The surface covered by this antibody Fv has two parts: a strand that runs into a polar loop, and a helix lined with both basic and acidic side chains. The target is the ribosomal subunit interface protein from Bacteroidota, possibly one domain of it. Its sequence and that of the starting Fv are given here, with residues numbered sequentially along each chain as shown.

Target: MEKFNLNIKYNKQNLALEVKEYLHHSHQRCKIEVFQDEKLLVSFNPDDHETLSVCQNPAQLDNKLVHLIADKIEEKIDLLG

Starting design: VH: QVQLQESGPGLVAPSQSLSITCTVSGFSLTEDAVNWVRQPPGKGLEWLGMILWDGSTYYNSALKSRLSISKDNSKSQVFLKMNSLHTDDTARYYCAREAVNVMDYWGQGTTLTVSS VL: DIVLTQSPASLSASVGETVTITCRASGNIGTDLAWYQQKQGKSPQLLVYYARYLDDGVPSRFSGSGSGTQYSLKINSLQPDDFGSYYCQHSYEEPYTFGGGTKLEIK

Computed backbone of the complex, before any changes:
């Protein structure tokens, strides 16, 4: 398991997040989990197009915010390797 | 149901000032930004400026000296003021909500005609 | 200020054709680009955000792509309801700017 901090900026606000990336596939756990203050907000799996697809959205975040988070994670990680 | 409605004077003489009000509902001005955009007849869209949740403002570089944006969070109103009007300021003026860096809801716009 | 250059300024196409509109930025804006559709006499409507995501209710025959300085909006199987003007816009930094627009006329 690897983890890193991610700071999402929008409308001049900051959203400080912790991202956990798991190295193996699991039908019961998504490969990438995103936390705020130790609470799971949203999770992702890689898709066939080298991008992230929403796995779970327990915080019920708006799709635009979810997609912004996914884009910023994709900038930091290599989904191929 | 997010809604924005612009209200303005319609016709103004050159050298006078414009004041347009954007009344919003379905979201809070303490959470989302509002942008102002205008469109001269038959022409493209021109960004005028914005006001953020915390009251910070940003303006079109060419128009900055003539523009002022303010808001009243409790009345759900955003105000656009423009001084020293020219006939070139004739346009339809829109307000639009910005959430997560995207203008996702627009008002229907109000037309300003600057004519002697 | 970042300048967005749209191409073409206007185009005519038949129903069923595929068209592509391009937007070029004068500096790197990453994926902070949106596309708006404006039908005659109406307000602009969000079509695509973050260069590639479709807004709710937008038909899947629309697609956006690009990053950095080069962006495209593609419309497959053009329908009569698609005519109007299309604008790109960046939110990378203030001031925001729009492209000059592309007028799409259906023959």
């Amino acid at each position: 398991m690897e983890k890193f901090n991610l700071n999402i900026k929008y409308n001049k606000q900051n959203l400080a997040l912790e991202v956990k990336e798991y190295l193996h596939h699991s039908h019961q756990r998504c490969k990438i989990e995103v936390f705020q203050d130790e609470k799971l907000l949203v999770s992702f799996n890689p898709d066939d197009h080298e991008t992230l697809s929403v796995c779970q959205n327990p915080a019920q975040l708006d799709n635009k915010l979810v997609h912004l988070i996914a884009d910023k994670i994709e900038e930091k990680i290599d989904l191929l390797g | 149901q997010v809604q924005l409605q612009e209200s303005g004077p319609g016709l103004v003489a050159p050298s006078q000032s414009l004041s347009i009000t954007c009344t919003v509902s379905g979201f809070s001005l303490t959470e989302d930004a509002v942008n102002w955009v205008r469109q001269p007849p038959g022409k493209g869209l021109e960004w005028l400026g914005m006001i953020l949740w915390d009251g910070s403002t940003y303006y079109n570089s060419a128009l900055k000296s003539r523009l002022s944006i303010s808001k009243d969070n409790s009345k759900s109103q955003v105000f656009l003021k423009m001084n020293s009007l020219h006939t070139d300021d004739t346009a339809r003026y829109y307000c639009a909500r910005e959430a997560v860096n995207v203008m996702d809801y627009w008002g229907q716009g109000t037309t300003l005609t600057v004519s002697s | 200020d970042i300048v967005l250059t749209q191409s073409p300024a206007s185009l005519s196409a038949s129903v069923g054709e595929t068209v592509t509109i391009t937007c070029r930025a004068s500096g790197n804006i990453g994926t902070d680009l949106a596309w708006y559709q404006q039908k005659q006499g109406k307000s602009p409507q969000l079509l695509v955000y973050y260069a590639r995501y479709l807004d709710d209710g937008v038909p899947s025959r629309f697609s956006g792509s690009g990053s950095g300085t080069q962006y495209s909006l593609k419309i497959n199987s053009l329908q009569p309801d698609d005519f109007g003007s299309y604008y790109c816009q960046h939110s990378y930094e203030e001031p925001y700017t729009f492209g000059g627009g592309t007028k799409l006329e259906i023959k």

Every structure and every effect on binding described here was computed, not measured, and any of them could be mistaken.

On the target, K9, Y10 and Q13 lay in strands, N11 and K12 in a loop, and K64, H67, L68, D71 and E74 along the helix. The heavy chain mostly covered the strand and loop. H:W53 hydrogen-bonded to the backbone of N11 and packed on Q13, while H:V100 reached across Y10 to K64, L65 and L68. The light chain sat mainly over the helix, where L:R52 paired with D71 and E74, and L:D55 paired with K64. L:E94 paired with K12 in the loop. Each candidate below changed one or two residues of the incumbent, the best design so far.

## Candidate 1: L:Y50F

L:Y50 sat in CDR-L2, over the helix. Its side chain hydrogen-bonded to the backbone of K64, and its ring packed on K64, H67 and L68. The edit removed the hydroxyl and kept the ring.

The edit was predicted to be neutral, and the incumbent stayed. F50 still packed on H67 and L68 but lost its contacts with K64, while H:D32 gained a hydrogen bond to N11. The retained aromatic packing probably made up for much of the lost polar contact.

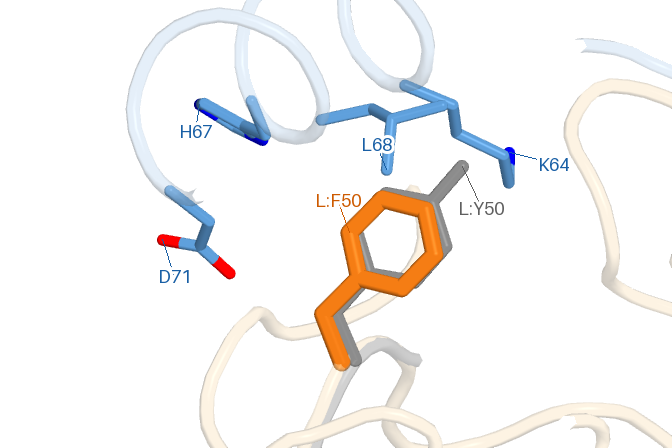
L:Y50F beside target residues K64, H67, L68 and D71, with the old side chain in gray, the new one in orange and the target in blue. The close-ups each come from a single predicted structure, whose polar contacts are dashed; the description keeps to bonds found in a majority of the models.

## Candidate 2: L:T31G/L:D55Y

L:T31, in CDR-L1, made only marginal contact with target D71. L:D55, in CDR-L2, formed a salt bridge with K64. The edits put glycine at the first position and a large, neutral aromatic at the second.

Predicted affinity was far lower, so the incumbent was kept. The model gave no trustworthy placement for the edited complex, so there were no new contacts to read. Losing the negative charge opposite K64 is a plausible cause, but the pair was tested together and T31G cannot be excluded.

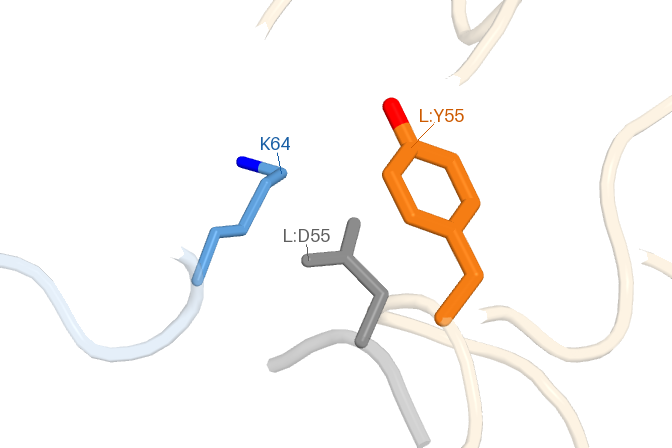
L:D55Y beside target residue K64.

## Candidate 3: H:A33G/L:T31S

H:A33, in CDR-H1, grazed target N11, and L:T31 grazed D71. Both edits trimmed a small side chain to a smaller one.

The modelled interface neither improved nor deteriorated overall, and the incumbent remained in place. G33 made no lasting contact, and S31 touched D71 as lightly as threonine had. Elsewhere L:R52 lost its salt bridge with D71, and L:D32 came near that same acid, an unfavorable pairing of like charges. The contacts alone do not show what offset these losses.

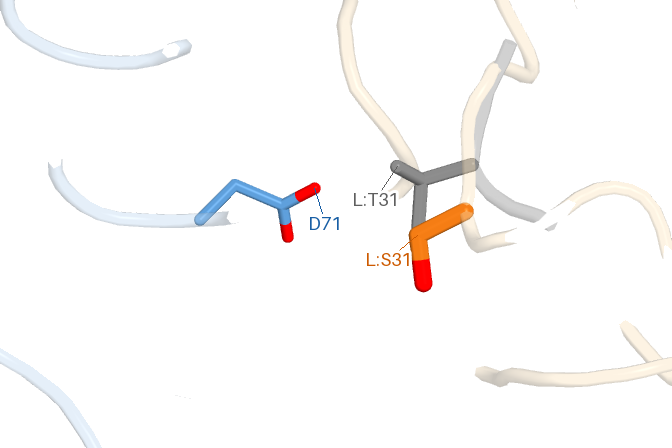
L:T31S beside target residue D71.

## Candidate 4: H:A99S/L:Y53R

H:A99, in CDR-H3, lay at the edge of the contact with target N11. L:Y53, in CDR-L2, packed on H67 and hydrogen-bonded to D71. The edits introduced a small polar side chain in the heavy chain and a long, positively charged one in the light chain.

This candidate was expected to be a stronger binder and became the new incumbent. R53 kept the packing on H67 and formed a salt bridge with D71, while S99 still only brushed N11. Some packing disappeared: H:V100 on L68 and L:Y49 on H67. The new charge pairing probably helped, though the share owed to each edit is unknown.

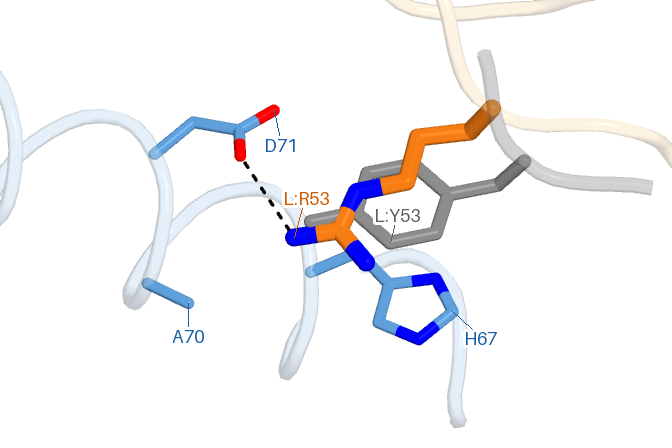
L:Y53R beside target residues H67, A70 and D71.

## Candidate 5: L:Y50K/L:D55Q

In the new incumbent, L:Y50 still hydrogen-bonded to the backbone of K64 and packed on K64, H67 and L68, and L:D55 still paired with K64. One edit replaced the aromatic ring with a charged chain; the other replaced an acid with its neutral, slightly longer amide relative.

The pair was predicted to be strongly deleterious and was not carried forward. No reliable arrangement of the complex emerged. A lysine near K64 would add like charge just as D55Q removed the balancing acid, which may explain the drop, but the two effects were not separated.

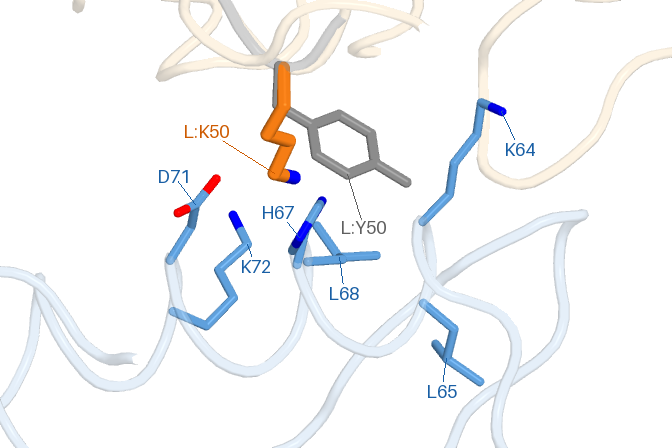
L:Y50K laid onto the earlier design's pose, beside target residues K64, L65, H67, L68, D71 and K72.

## Candidate 6: L:Y50F/L:R52Y

Here Y50F returned, joined by an edit at L:R52, whose side chain formed salt bridges with target D71 and E74. Tyrosine there would offer a ring and a hydroxyl in place of a positive charge.

The modelled interface deteriorated, and the incumbent held. F50 packed on H67 and L68, as it had before. Y52 packed on D71 and hydrogen-bonded to it, but its link to E74 was gone; H:V102 gained packing on K64. Since Y50F alone had been neutral in the starting design, the lost charge pairing at position 52 is the likelier cause.

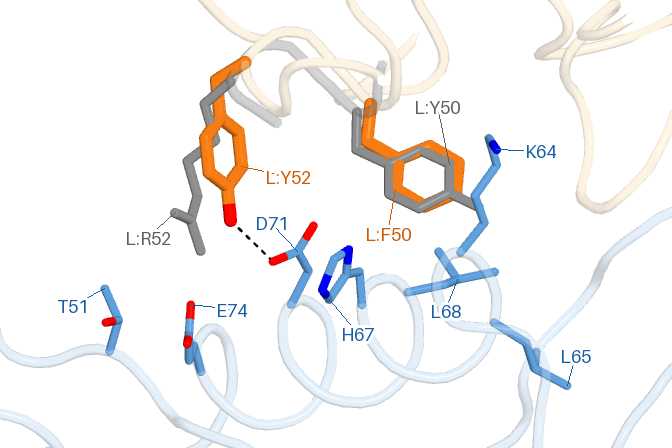
L:Y50F/L:R52Y beside target residues T51, K64, L65, H67, L68, D71 and E74.

## Candidate 7: H:W53H/L:R53Y

H:W53, in CDR-H2, packed on target Q13. L:R53 packed on H67 and paired with D71. The edits put a smaller ring in the heavy chain and restored the original tyrosine in the light chain.

It was expected to be a weaker binder, so neither edit was kept. H53 no longer packed on Q13 and only skimmed K12, while Y53 exchanged the salt bridge for a hydrogen bond to D71. New packing by H:V100 on L68, and by H:V102 and H:D104 on K64, did not compensate. The smaller ring and the lost charge may both have contributed.

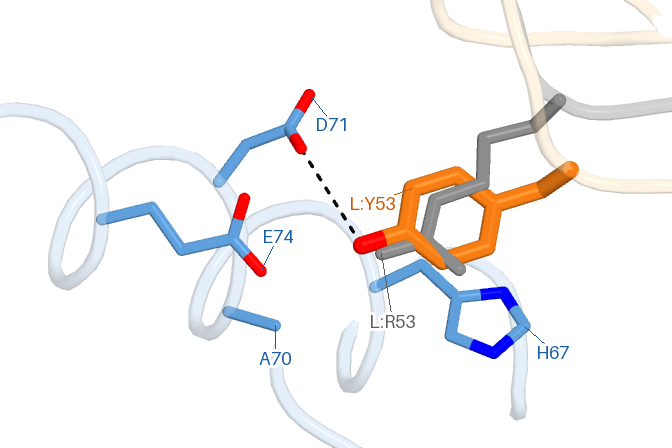
L:R53Y beside target residues H67, A70, D71 and E74.

## Candidate 8: H:S99L/L:D55K

H:S99 made slight contact with target N11, and L:D55 paired with K64. One edit brought in a bulky hydrophobic side chain; the other reversed a charge.

Predicted affinity fell sharply, and the incumbent was retained. The complex could not be placed with confidence. Lysine at position 55 would set two positive charges against each other, a likely problem, although S99L could have added to it.

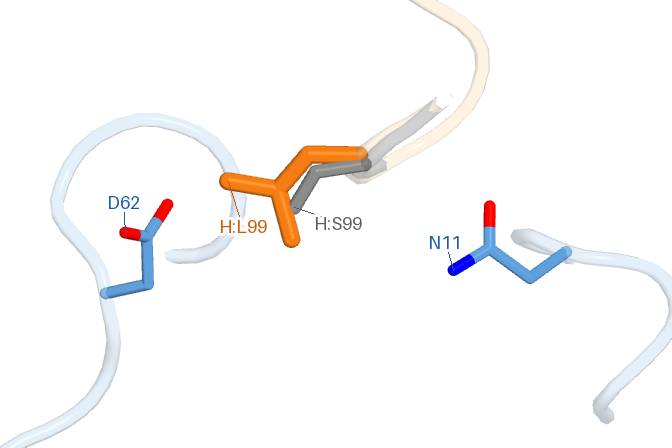
H:S99L laid onto the earlier design's pose, beside target residues N11 and D62.

## Candidate 9: H:D32N/L:Y49M

H:D32, in CDR-H1, barely reached target N11. L:Y49, a framework residue, packed on K64 and hydrogen-bonded to H67. The edits neutralized the acid and replaced the tyrosine with a flexible, nonpolar chain.

A much weaker binder was expected, and the incumbent did not change. Once more the model offered no dependable pose. Methionine lacks the hydroxyl and ring of tyrosine, which may have cost the contacts with H67 and K64, but the part played by D32N remains open.

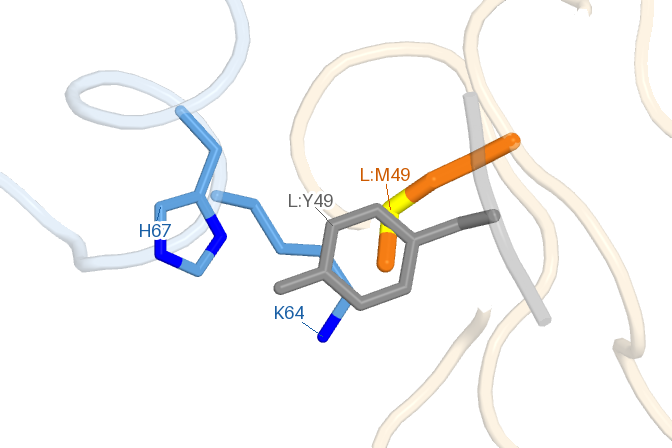
L:Y49M beside target residues K64 and H67.

## Candidate 10: H:L52V/L:Y50F

H:L52, in CDR-H2, packed on target K12. L:Y50 held its usual place over K64, H67 and L68. The first edit shortened a hydrophobic side chain; the second again removed the tyrosine hydroxyl.

Predicted affinity was higher, and both edits entered the incumbent. V52 still packed on K12, F50 packed on H67 and L68, and H:V100 regained its packing on L68. That recovered hydrophobic contact may have helped, but the contacts do not show which edit mattered more.

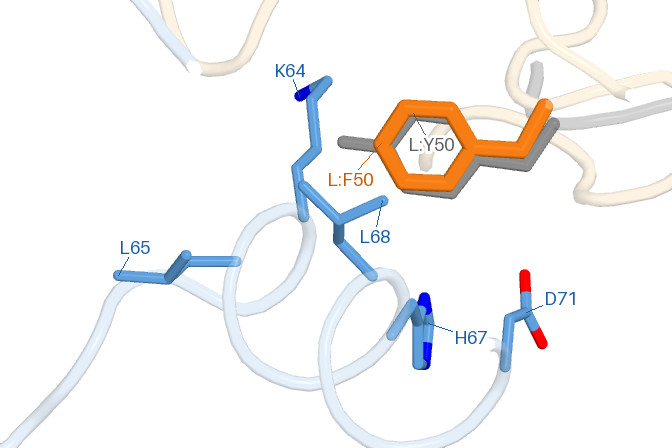
L:Y50F beside target residues K64, L65, H67, L68 and D71.

## Candidate 11: L:D56T

L:D56, in CDR-L2, lay at the margin of the interface, scarcely meeting target N63. The edit replaced its charge with a small, neutral polar group.

The result was predicted to be neutral, leaving the incumbent as it was. T56 made no lasting contact with the target. With so little contact to lose, a small effect is unsurprising.

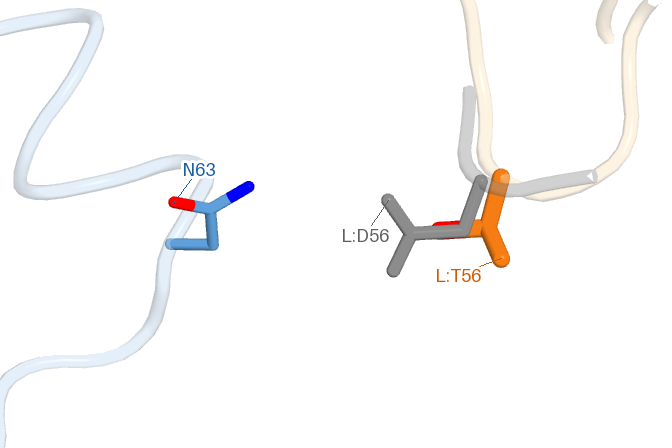
L:D56T beside target residue N63.

## Candidate 12: L:E94Q

L:E94, in CDR-L3, packed on target K12 and formed a salt bridge with it. Glutamine has nearly the same size and shape but no charge.

The modelled interface deteriorated, and the edit was dropped. Q94 kept only a hydrogen bond to K12. Around it, H:M50 stopped packing on K12, and the backbones of H:E31 and H:V100 lost hydrogen bonds to N11, while that of H:S99 gained one. With a single edit of nearly constant size, the missing negative charge is the most likely reason.

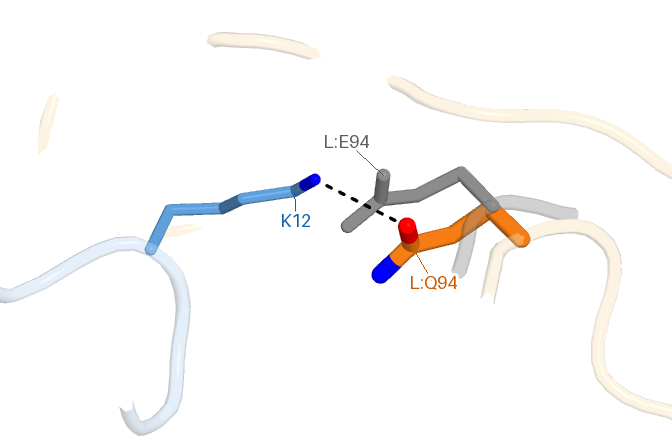
L:E94Q beside target residue K12.

## Candidate 13: H:E31S/L:F50Y

H:E31, in CDR-H1, hydrogen-bonded to target N11 through its backbone, not its acidic side chain. L:F50 packed on H67 and L68. The edits shortened the first side chain and restored the hydroxyl at the second.

Predicted affinity was essentially unchanged, so the incumbent stood. S31 kept the backbone hydrogen bond, and Y50 regained its hydrogen bond to the backbone of K64 and its packing there. H:D104, however, lost a salt bridge with K64. Those opposing changes may have roughly balanced.

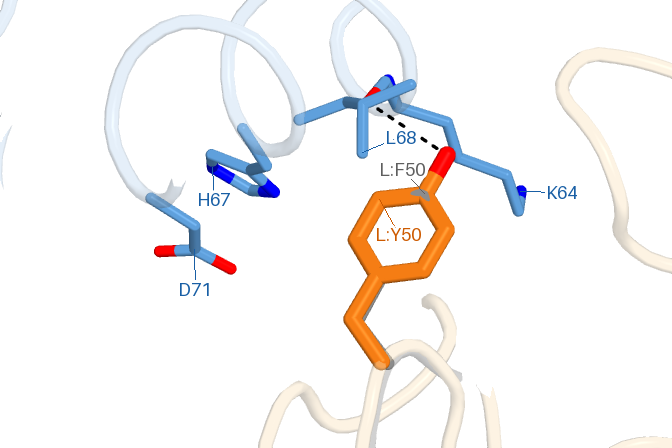
L:F50Y beside target residues K64, H67, L68 and D71.

## Candidate 14: H:D32T/L:D55W

H:D32 made faint contact with target N11, while L:D55 paired with K64. Both edits removed an acid, one for a small polar residue and the other for a large aromatic.

The pair was predicted to be severely deleterious, and the incumbent survived. No credible pose was obtained. Tryptophan cannot supply the negative charge that faced K64, a probable liability, but D32T was not tested apart from it.

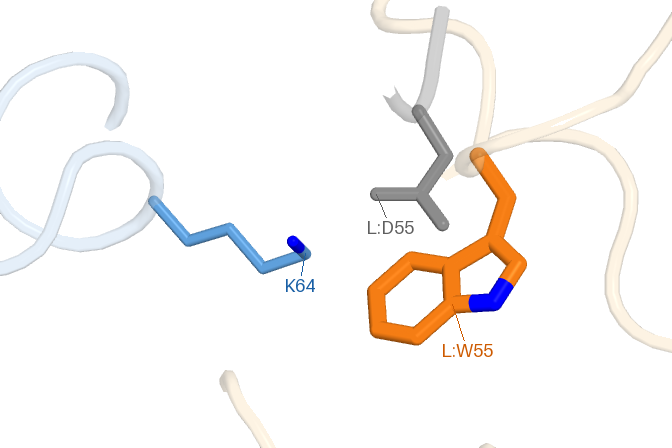
L:D55W beside target residue K64.

## Candidate 15: H:E98P/L:D55E

H:E98, in CDR-H3, lightly touched target N11. L:D55 again paired with K64. The edits placed a rigid proline in the heavy-chain loop and lengthened the light-chain acid while keeping its charge.

This was expected to be a weaker binder and was set aside. E55 preserved the salt bridge, P98 packed on N11, and H:N101 gained a backbone hydrogen bond to N11. Against that, H:E31 and H:V100 lost theirs, and L:Y96 lost a hydrogen bond to K12. Proline may have disturbed the loop, though the longer acid could also have contributed.

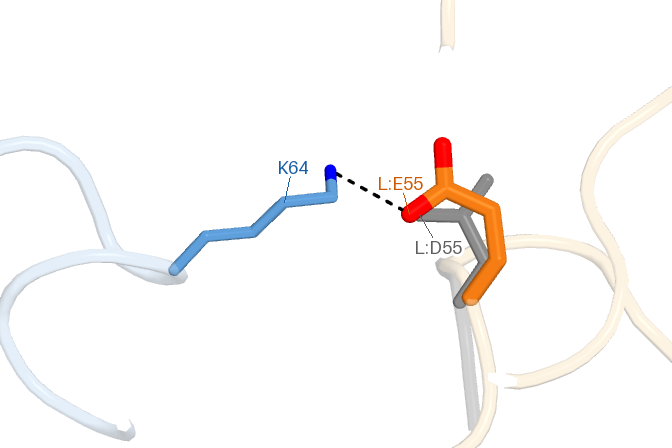
L:D55E beside target residue K64.

## Candidate 16: H:A33L

H:A33, in CDR-H1, had no lasting contact with the target in the incumbent. Leucine at this position would extend a larger hydrophobic side chain near N11 and K12.

The edit was predicted to be beneficial and was carried forward. L33 packed on both N11 and K12. Its greater size probably let it cover a part of the loop that alanine had left untouched.

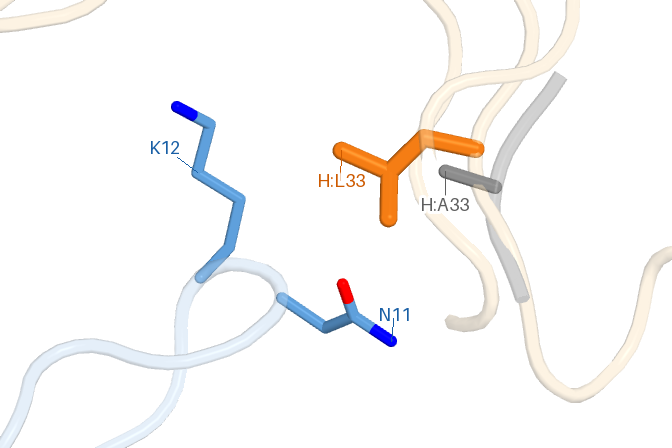
H:A33L beside target residues N11 and K12.

## The final design and what this target favored

The last incumbent was the best design overall, and its predicted affinity was far higher than that of the start. It combined H:A33L, H:L52V, H:A99S, L:Y50F and L:Y53R.

Final design: VH: QVQLQESGPGLVAPSQSLSITCTVSGFSLTEDLVNWVRQPPGKGLEWLGMIVWDGSTYYNSALKSRLSISKDNSKSQVFLKMNSLHTDDTARYYCARESVNVMDYWGQGTTLTVSS VL: DIVLTQSPASLSASVGETVTITCRASGNIGTDLAWYQQKQGKSPQLLVYFARRLDDGVPSRFSGSGSGTQYSLKINSLQPDDFGSYYCQHSYEEPYTFGGGTKLEIK

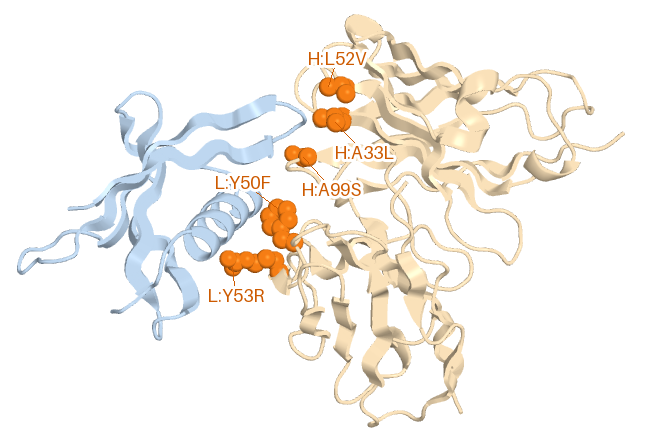
The whole final complex, with the target in pale blue, the binder in pale orange and the side chains that differ from the start as orange spheres.

The predictions favored a light chain whose charges complement the helix. Position L:55 needed an acid facing K64: all four candidates that replaced it with a non-acidic residue fell far, though each carried a second edit. Glutamate kept the contact, but its own effect was not isolated. Arginine at L:52 and L:53 suited D71, with L:52 also reaching E74; tyrosine at either position accompanied a weaker prediction, again in paired edits. At L:50, an aromatic ring over H67 and L68 appeared to matter more than the tyrosine hydroxyl. L:Y49 was best left alone, since its only replacement came with a large predicted loss.

Around the loop, the clearest lessons came from single edits: keep the negative charge of L:E94 opposite K12, and fill the space at H:33 with leucine to pack on N11 and K12. Valine at H:52 was compatible with K12 packing, and H:W53 was worth keeping over Q13. Caution was also warranted at H:D32, at H:99 with bulky leucine, and at H:98 with proline, although partner edits clouded all three. Above all, the predictions advised against removing acids that face the target's lysines, or placing new positive charge beside K64.